The target is the FMN-binding protein MioC from Ferrimonas.

Target sequence: MTIKLALIVGTTMGNAEAVADELLPELEKRQFEVTYSLAPTAELLADCSHWLVVCSTHGAGDLPDNLHPWFDWIQQKPSLNGKKFALCGIGDSSYDTFCGALKQIDPQLRSCGMIPFVDKIEIDVQQLDLPEDQALSWLEQWPIMIR

Starting binder sequence: RRRRRRRGESDEEREREQEEEREFLGQQIKRLQLLIAILRAELRAAERDGDDGDVIAAIRRKLVRALRYLIRYIRHYVENLAESARDAARRRQQ

Structure prediction before any mutation:
Amino acid sequence: MTIKLALIVGTTMGNAEAVADELLPELEKRQFEVTYSLAPTAELLADCSHWLVVCSTHGAGDLPDNLHPWFDWIQQKPSLNGKKFALCGIGDSSYDTFCGALKQIDPQLRSCGMIPFVDKIEIDVQQLDLPEDQALSWLEQWPIMIR
Amino acid sequence: RRRRRRRGESDEEREREQEEEREFLGQQIKRLQLLIAILRAELRAAERDGDDGDVIAAIRRKLVRALRYLIRYIRHYVENLAESARDAARRRQQ
């Protein structure tokens, strides 16, 4: 049975997209059936047992504009029991609002009944290593046999 | 690609966000230029030393990724400047 994974991308400058684009083929090599979305809806996500959210932080710690409809829906507390999630944040540690989008997303998904399947990563663009390289290294540390 | 105005956003909030974005992009462009210089030096050394083709290919992949980031950030910087100039021109006419 193939795991259906939603790759949910929130982006302002293309950084989260660049990271997600590099993660996509590696996820497929791990036998995930990936649904890539910048505009996820409840219908699109219904069949996905695992969610990977790759999200940058906008302005004063807010979510990128493209994920607001998705997050509004999550805030209505749909029942997502049995679904699992992982978070990959992209931020700038020179700001007090570093990865603030993840600070909103993490507790909200848990309140809907979701459980993380790996520890989150918070990528700091102040580091010299590129975000894609940090994300790929993180994916390599995932349990080899998630299924 | 123009930044869309959020509902309720004031001209002052939008201008401040544009300035913060430019400052962030400028800092990142400088960091990417440093990274590219480091990777180019590593590539030259690996080629000079006759390192394995897999090592050289890995350095080249990182260099290509860094260059793509640099181009994307420069594009966003230029777009931000153009948007800011259009916004300023509109305010002067009001």
């Amino acid at each position: 049975m193939t795991i259906k994974l939603a790759l949910i991308v929130g982006t302002t400058m293309g950084n989260a997209e660049a990271v997600a684009d590099e993660l996509l083929p590696e996820l497929e090599k791990r036998q995930f059936e990936v649904t890539y979305s910048l505009a996820p809806t409840a219908e699109l996500l219904a069949d996905c047992s695992h969610w990977l959210v790759v999200c940058s932080t906008h302005g004063a710690g807010d979510l990128p504009d493209n994920l607001h409809p998705w997050f509004d829906w999550i805030q209505q507390k749909p029942s997502l029991n049995g679904k699992k999630f992982a978070l990959c944040g992209i931020g700038d540690s020179s700001y007090d609002t570093f990865c603030g989008a993840l600070k909103q997303i993490d507790p909200q998904l848990r309140s809907c009944g979701m459980i993380p399947f790996v520890d989150k990563i918070e990528i700091d663009v102040q580091q010299l290593d590129l975000p894609e390289d940090q994300a790929l290294s993180w994916l390599e540390q995932w349990p080899i046999m998630i299924r | 690609r123009r930044r869309r105005r959020r509902r309720g956003e004031s001209d002052e909030e939008r201008e401040r966000e544009q300035e913060e974005e430019r400052e962030f992009l400028g800092q990142q462009i400088k960091r990417l230029q440093l990274l590219i210089a480091i990777l180019r030096a590593e590539l030259r050394a690996a080629e000079r030393d006759g390192d394995d083709g897999d090592v050289i290919a890995a350095i080249r992949r990182k260099l290509v990724r860094a260059l793509r980031y640099l181009i994307r950030y420069i594009r966003h910087y230029v777009e931000n400047l153009a948007e800011s100039a259009r916004d300023a021109a509109r305010r002067r006419q009001q």

All structures and binding effects described here are computed, and only experiments could confirm them.

## Step 1: Positions 31 and 72

Binder arginine 31 goes to histidine and arginine 72 to aspartate. Arg31 packs against the target's Gln126, while Arg72 lies on target Gly14 and hydrogen bonds to Asn15 and the Met13 backbone.

Predicted binding is sharply reduced, with no reliable pose. Aspartate is short and cannot donate arginine's hydrogen bonds, which makes it the likelier culprit, though the mutations are not separated.

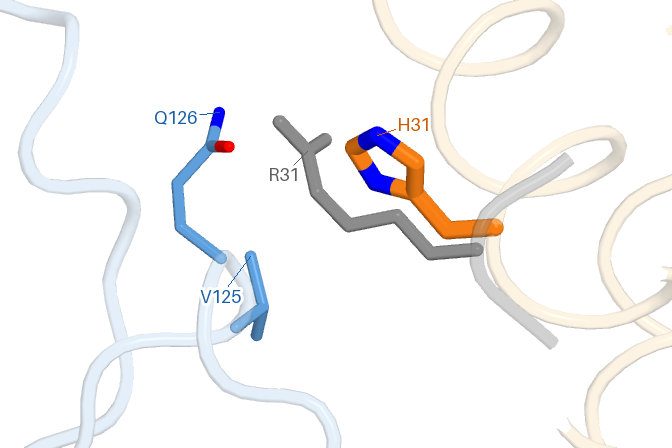
Arginine 31 to histidine near target Val125 and Gln126, with the old side chain gray, the new one orange and target residues blue. Each close-up shows one of several predicted models, with close polar atoms joined by dashes; the text follows the consensus of the predictions, so the two can differ.

## Step 2: Positions 5, 30 and 31

The binder's arginine 5 becomes serine, lysine 30 alanine and arginine 31 valine. Only Arg31 has a steady partner, target Gln126.

This variant is expected to be a weaker binder. Val31 only grazes target Leu128, binder Leu35 loses that same leucine, and binder Arg6 loses its salt bridge to target Asp65. Valine is probably too short to stand in for arginine.

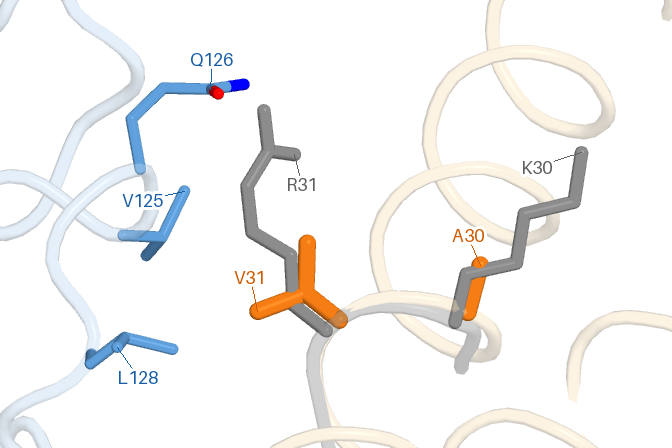
Arginine 31 to valine and lysine 30 to alanine, with target Val125, Gln126 and Leu128.

## Step 3: Positions 65 and 73

On the binder's second helix, arginine 65 changes to glycine and tyrosine 73 to glutamine. Arg65 forms salt bridges with target Glu22 and Asp133, and Tyr73 packs against and hydrogen bonds to target Asn15.

Predicted binding falls steeply, and the binder has no dependable placement. Glycine removes the charge pairing and tends to destabilize helices, so either effect could contribute, as could losing the ring at 73.

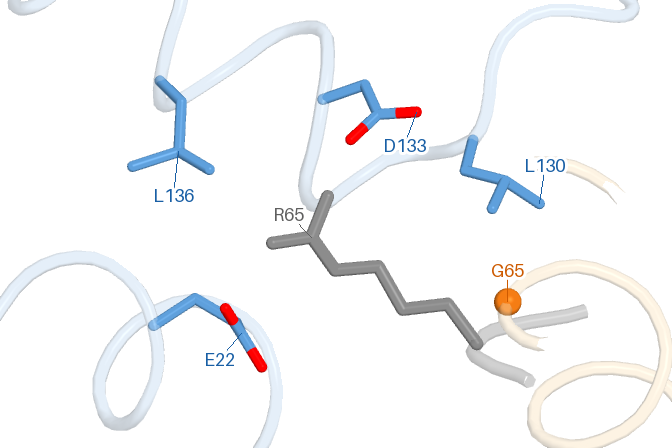
Arginine 65 to glycine, facing target Glu22, Leu130, Asp133 and Leu136.

## Step 4: Positions 20, 24 and 72

Here binder glutamate 20 becomes valine, phenylalanine 24 tyrosine and arginine 72 phenylalanine. Glu20 brushes target Tyr95, Phe24 sits against target Met13, Asp92 and Val125, and Arg72 holds the target's Met13 to Asn15 stretch.

The result is expected to be a much weaker binder, and its pose is uncertain. A phenyl ring at 72 offers no hydrogen bonds, a plausible cause, although the added hydroxyl at 24 may also fit poorly.

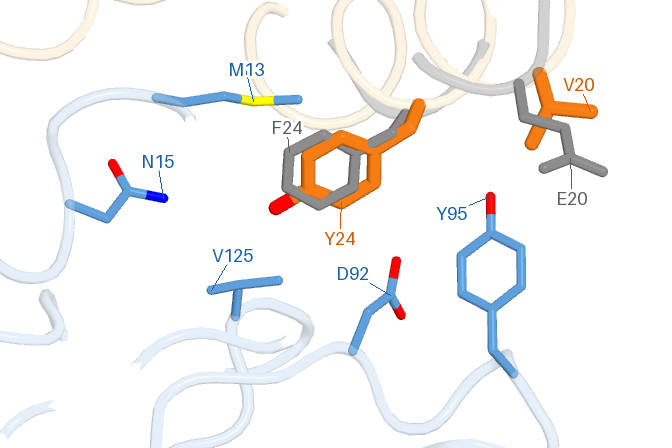
Phenylalanine 24 to tyrosine and glutamate 20 to valine, laid onto the parent's pose near target Met13, Asp92, Tyr95 and Val125.

## Step 5: Positions 69 and 76

Binder tyrosine 69 is mutated to histidine and histidine 76 to leucine. Tyr69 covers target Leu130, Pro131 and Glu132, hydrogen bonding to the last. His76 packs on target Met13 and bonds to its backbone.

Predicted binding is improved, and this design becomes the parent. His69 keeps Leu130 and the Glu132 hydrogen bond with a smaller ring. Leu76 gives up the backbone bond but still meets Met13, whose greasy side chain may prefer a nonpolar neighbor. Binder Leu25 and Tyr73 each lose some packing, so any gain likely comes from better fit, at either position or both.

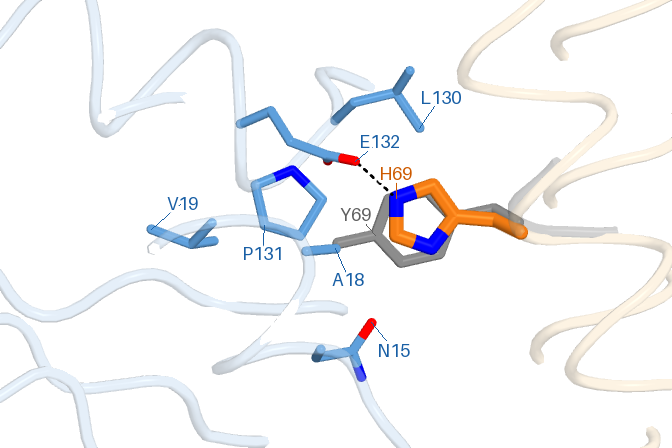
Tyrosine 69 to histidine, with target Asn15, Leu130, Pro131 and Glu132.

## Step 6: Positions 24, 32 and 65

Binder phenylalanine 24 goes to histidine, leucine 32 to aspartate and arginine 65 to threonine. On the target, Phe24 contacts Met13 and Val125, Leu32 skims Leu130, and Arg65 pairs with Glu22 and Asp133.

Predicted binding is greatly reduced, and no trustworthy complex emerges. Two hydrophobic residues turn polar while a positive charge leaves an acidic patch, and any of these could be responsible.

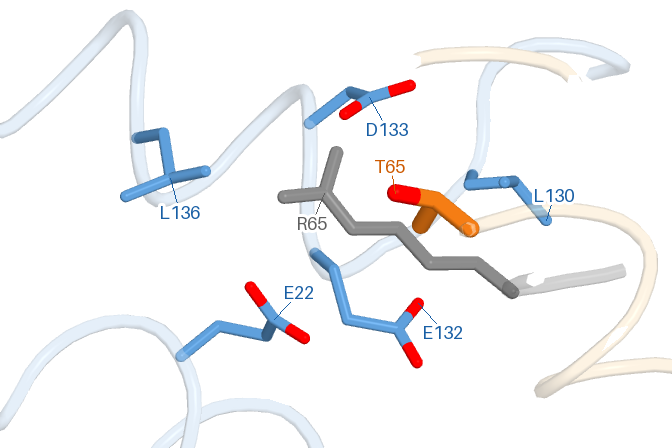
Arginine 65 to threonine, near target Glu22, Leu130, Glu132 and Asp133.

## Step 7: Positions 3, 6 and 68

The binder's arginine 3 becomes tyrosine, arginine 6 phenylalanine and arginine 68 serine. Arg3 has no stable contact, Arg6 engages target His58 and Asp65, and Arg68 forms a salt bridge with target Glu22.

Predicted binding is essentially unchanged, so the parent stays. Phe6 and Ser68 lose their partners, but Tyr3 settles against target Thr11, Glu17, Leu38 and Asn66, and binder Arg7 picks up target Asp62, Asp65 and His68. The arginine-rich tail seems able to trade one set of contacts for another.

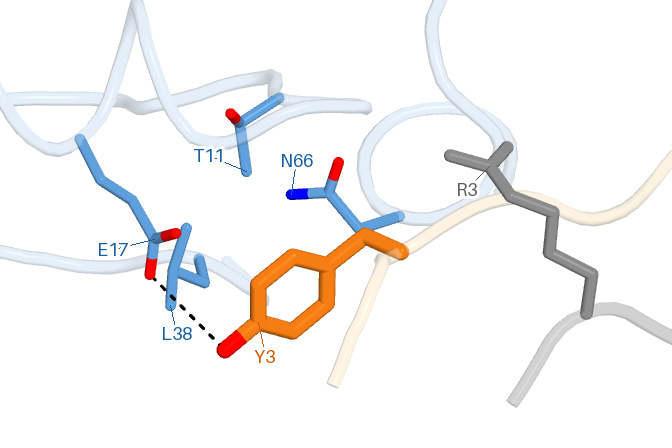
Arginine 3 to tyrosine, with the parent laid onto the new pose beside target Thr11, Glu17, Leu38 and Asn66.

## Step 8: Positions 1 and 73

Binder arginine 1 changes to serine and tyrosine 73 to histidine. Arg1 grazes target Met13, and Tyr73 hydrogen bonds to target Asn15.

The variant is expected to bind about as well as the parent, which is retained. Ser1 has no steady contact and His73 only brushes Asn15, suggesting that the tyrosine's hydrogen bond is dispensable.

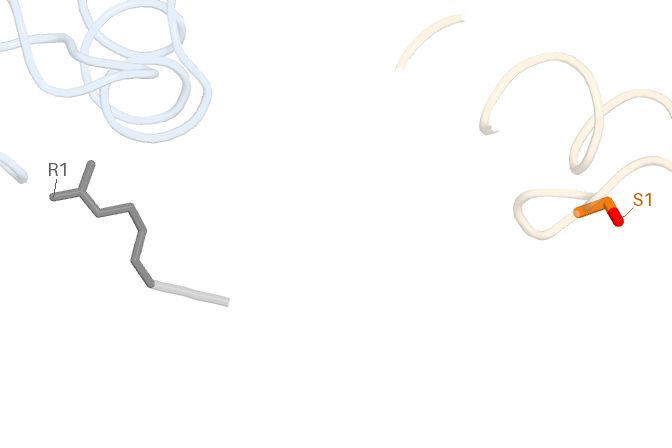
Arginine 1 to serine, with the parent laid onto the new pose and no target residue close enough to draw.

## Step 9: Positions 20, 21 and 73

Binder glutamate 20 becomes glutamine, glutamate 21 aspartate and tyrosine 73 phenylalanine. Glu20 has no steady partner, Glu21 packs on target Met13, and Tyr73 bonds to target Asn15.

This design is expected to be a stronger binder, and all three mutations carry forward. Gln20 stays free, Asp21 keeps Met13, and Phe73 lightly touches Met13 and Asn15. Binder Leu25 regains Met13, and binder His69 now hydrogen bonds to Asn15. A snugger fit around the methionine may help, as may one less negative charge facing an acidic target.

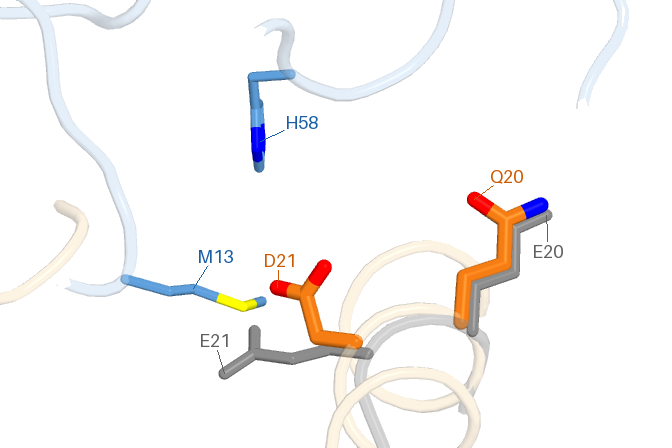
Glutamate 21 to aspartate and glutamate 20 to glutamine, with target Met13 and His58.

## Step 10: Positions 24, 31 and 32

On the binder's first helix, phenylalanine 24 goes to glutamate, arginine 31 to histidine and leucine 32 to glutamine. Phe24 contacts target Met13, Asp92 and Val125. Arg31 bonds to target Gln126 and the backbone of Val125 and Gln126, while Leu32 skims target Leu130.

Predicted binding is reduced. Glu24 keeps only Met13, His31 bonds to the Val125 and Gln127 backbone, and Gln32 still skims Leu130. Binder Gln28 loses its Val125 hydrogen bond. Replacing a hydrophobic ring with an acid near target Asp92 is probably costly. His31 is compatible with a defined pose here, which adds suspicion to Asp72 in step 1.

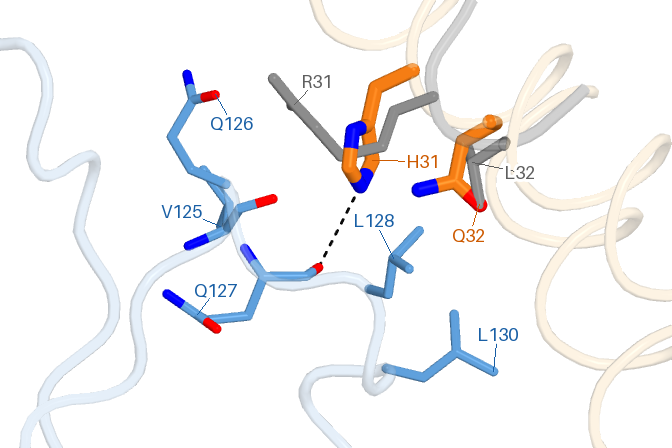
Arginine 31 to histidine and leucine 32 to glutamine, along target Val125 to Leu128 and Leu130.

## Step 11: Positions 28, 65 and 72

Binder glutamine 28 becomes glutamate, arginine 65 tyrosine and arginine 72 tryptophan. Gln28 bonds to the target's Val125 backbone, Arg65 meets target Glu22, Glu132 and Asp133, and Arg72 holds target Gly14 and the Met13 backbone.

A far weaker binder is expected, with no convincing pose. Aromatic bulk probably cannot replace the arginines' charge and reach, and glutamate lacks the amide that can donate to a backbone carbonyl.

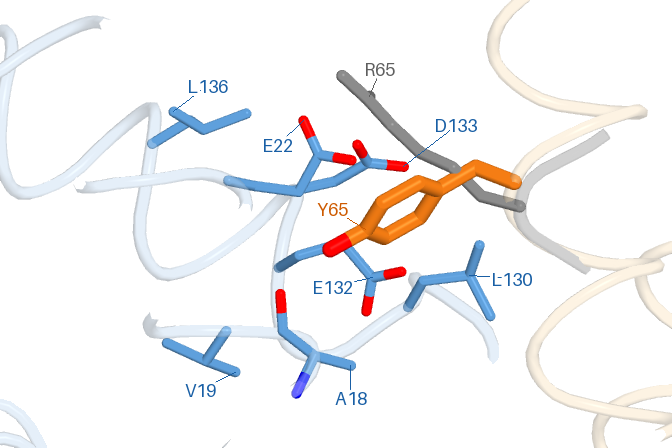
Arginine 65 to tyrosine, laid onto the parent's pose near target Glu22, Glu132 and Asp133.

## Step 12: Positions 17, 31 and 35

The binder's glutamate 17 changes to leucine, arginine 31 to lysine and leucine 35 to glutamate. Glu17 grazes target His58, Arg31 bonds to target Val125 and Gln126, and Leu35 rests on target Leu128 and Leu130.

Here predicted binding is reduced. Leu17 finds target Gly59, and Lys31 makes backbone bonds to Val125 and Gln127 and packs on Leu128. Glu35 keeps Leu128 but loses Leu130. A carboxylate beside two leucines, in an already acidic loop, is the likeliest problem.

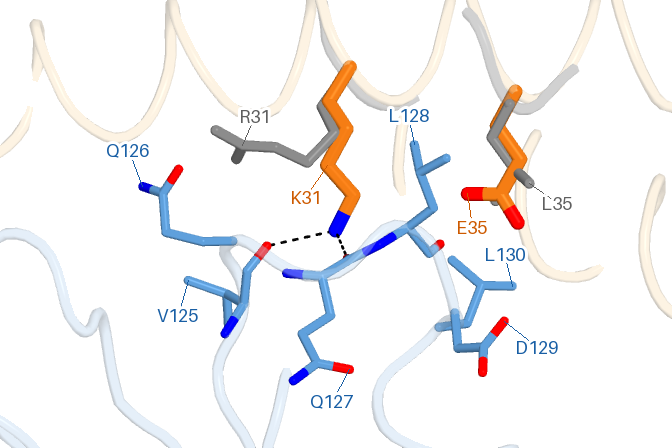
Arginine 31 to lysine and leucine 35 to glutamate, against target Val125 to Leu130.

## Step 13: Positions 17, 61 and 80

Binder glutamate 17 goes to serine, arginine 61 to serine and asparagine 80 to valine. Only Glu17 reaches the target, lightly touching His58.

Predicted binding is improved, making this the new parent. None of the new residues has a steady contact, so the effect appears indirect. Binder Leu34 now packs on target Leu128, and binder Lys62 gains salt bridges to target Asp129 and Asp133. Meanwhile the binder's Phe24, Arg65 and His69 lose target Asp92, Glu22 and Asn15, respectively. The binder may have shifted toward the Leu128 loop, but the contacts do not reveal which mutation is responsible.

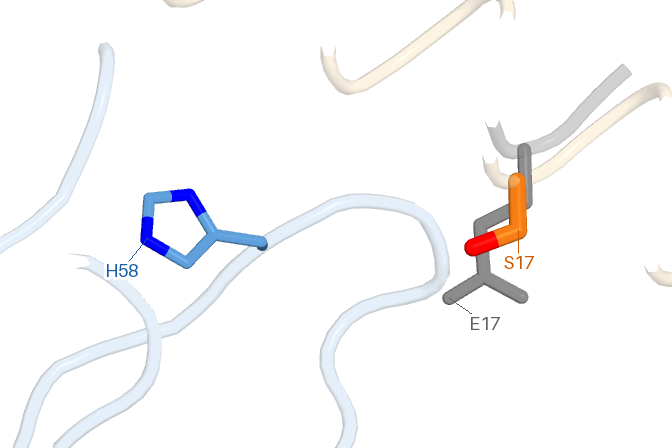
Glutamate 17 to serine, beside target His58.

## Step 14: Positions 5, 15 and 33

Binder arginine 5 becomes serine, glutamate 15 histidine and glutamine 33 arginine. None has a steady target contact.

Predicted binding stays about level, and the parent is kept. The replacements also remain clear of the target, which probably explains the tolerance.

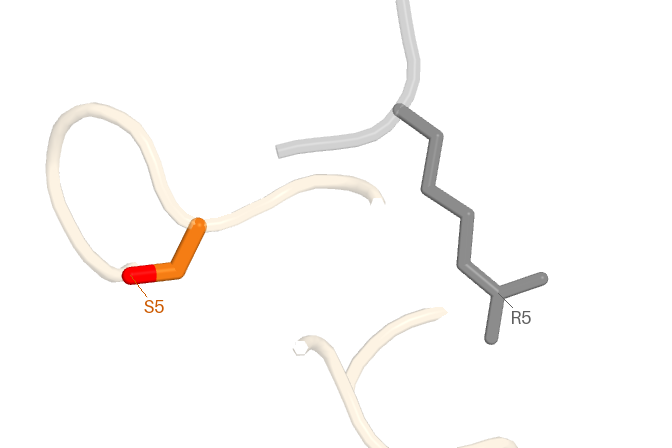
Arginine 5 to serine, with the parent laid onto the new pose and no target residue within drawing range.

## Step 15: Positions 2 and 12

Binder arginine 2 is mutated to leucine and glutamate 12 to proline. Neither holds on to the target.

There is no appreciable change in predicted binding, and neither mutation is kept. Pro12 stays away from the interface. Leu2 packs on target Met13, but a contact from a presumably mobile tail may be worth little.

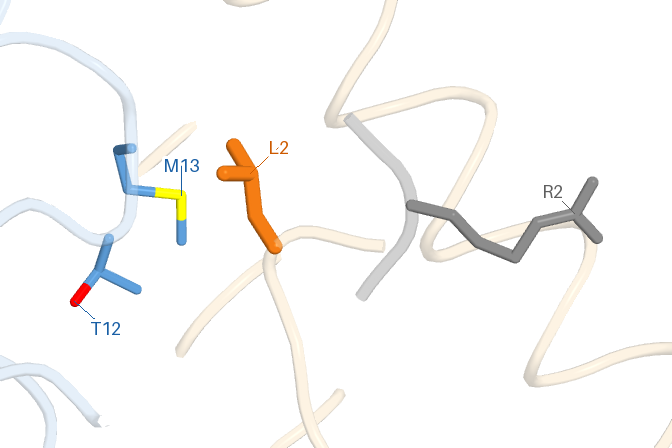
Arginine 2 to leucine, with the parent laid onto the new pose near target Thr12 and Met13.

## Step 16: Positions 2, 27 and 78

Binder arginine 2 goes to leucine, glutamine 27 to glycine and valine 78 to arginine. Only Gln27 meets the target, brushing Asp92, Ser94 and Gln126.

Predicted binding is again about the same, and the parent stands. Gly27 and Arg78 have no steady contacts, so the glutamine's glancing ones seem expendable. Leu2 now only grazes target Thr12, consistent with a wandering tail.

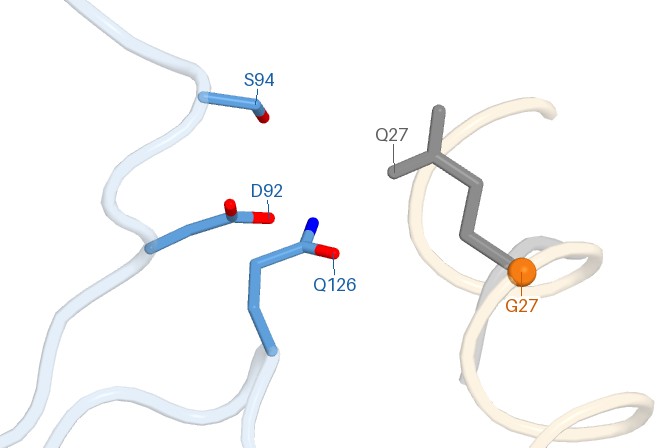
Glutamine 27 to glycine, with target Asp92, Ser94 and Gln126.

## Step 17: Positions 25, 73 and 76

The binder's leucine 25 becomes alanine, phenylalanine 73 leucine and leucine 76 phenylalanine. Both leucines pack on target Met13, and Phe73 lightly touches it and target Asn15.

The variant is expected to be a weaker binder. Ala25 scarcely reaches Met13, while Leu73 packs on it and Phe76 spans it and target Thr12. Binder Phe24 and Arg31 pick up target Asp92, but binder Asp21 loses Met13, and hydrogen bonds to target Val125 and Gln126 disappear. Redistributing bulk around the methionine may displace the first helix, even though all three side chains stay hydrophobic.

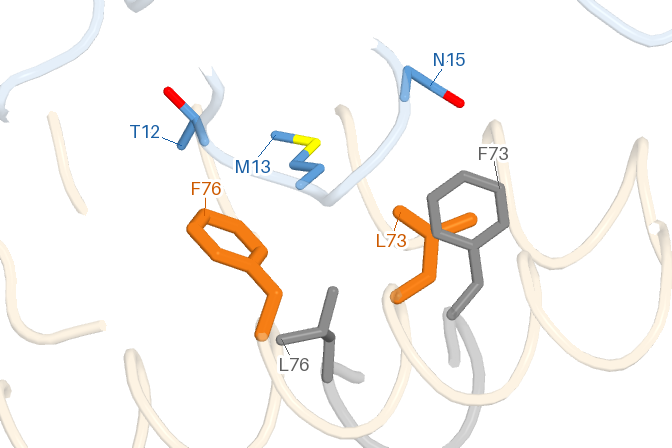
Leucine 76 to phenylalanine and phenylalanine 73 to leucine, around target Thr12, Met13 and Asn15.

## Step 18: Positions 34, 62 and 69

Binder leucine 34 changes to phenylalanine, lysine 62 to phenylalanine and histidine 69 to serine. On the target, Leu34 contacts Leu128, Lys62 lies on Leu130 and pairs with Asp129 and Asp133, and His69 covers Leu130 to Glu132.

Predicted binding drops heavily, leaving no reliable pose. All three mutations face one target segment, and losing both the lysine's charge and the histidine's ring probably undermines the hold on it.

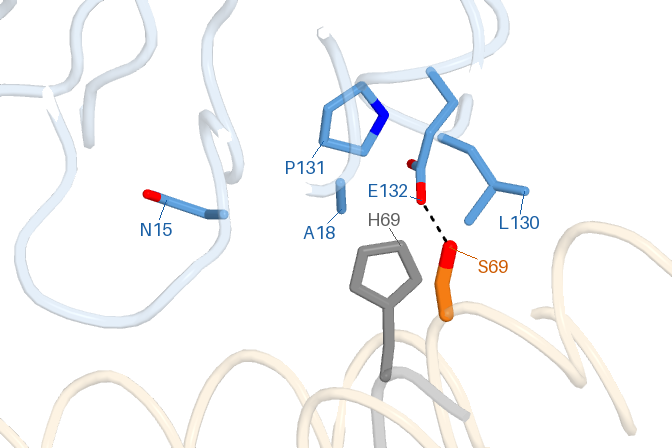
Histidine 69 to serine, near target Leu130, Pro131 and Glu132.

## What the target wants

The best design comes from step 13 and is expected to be a much stronger binder than the start, with a confidently modelled interface. It carries Ser17, Gln20, Asp21, Ser61, His69, Phe73, Leu76 and Val80.

Final binder sequence: RRRRRRRGESDEERERSQEQDREFLGQQIKRLQLLIAILRAELRAAERDGDDGDVIAAIRSKLVRALRHLIRFIRLYVEVLAESARDAARRRQQ

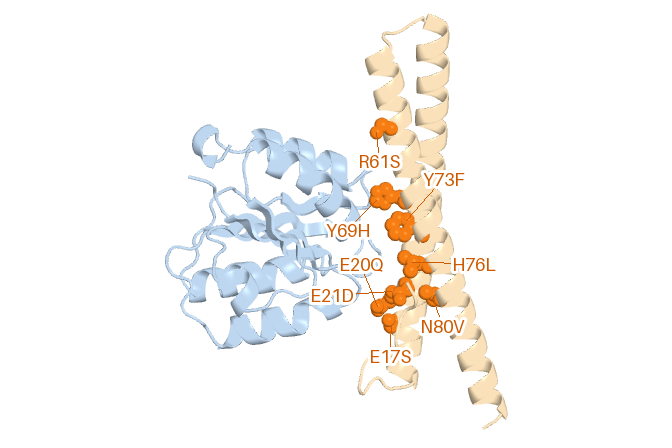
The final complex, with the target pale blue, the binder pale orange and side chains that differ from the start as orange spheres.

The predictions favor a fitted, largely hydrophobic cradle for target Met13, built from binder Phe24, Leu25 and Leu76 with Asp21 alongside. Binder Arg72 adds hydrogen bonds to target Asn15 and the Met13 backbone. Position 73 seems not to need its hydroxyl.

Along the target's Val125 to Asp133 segment, they favor hydrogen bond donors at binder Gln28 and Arg31, then leucines at 34 and 35 against target Leu128 and Leu130. Binder His69 supplies a ring and a bond to target Glu132. Binder Lys62 and Arg65 lay their long chains on target Leu130 and offer positive charge to Asp129, Glu132 and Asp133.

Every variant that replaces binder Arg65 or Arg72 loses its pose, although always alongside other mutations. The predictions argue for keeping both, and for avoiding acids at binder positions 24, 28, 32 and 35 or a reshuffling of bulk around target Met13. Extra contacts from the binder's tail bring no predicted gain.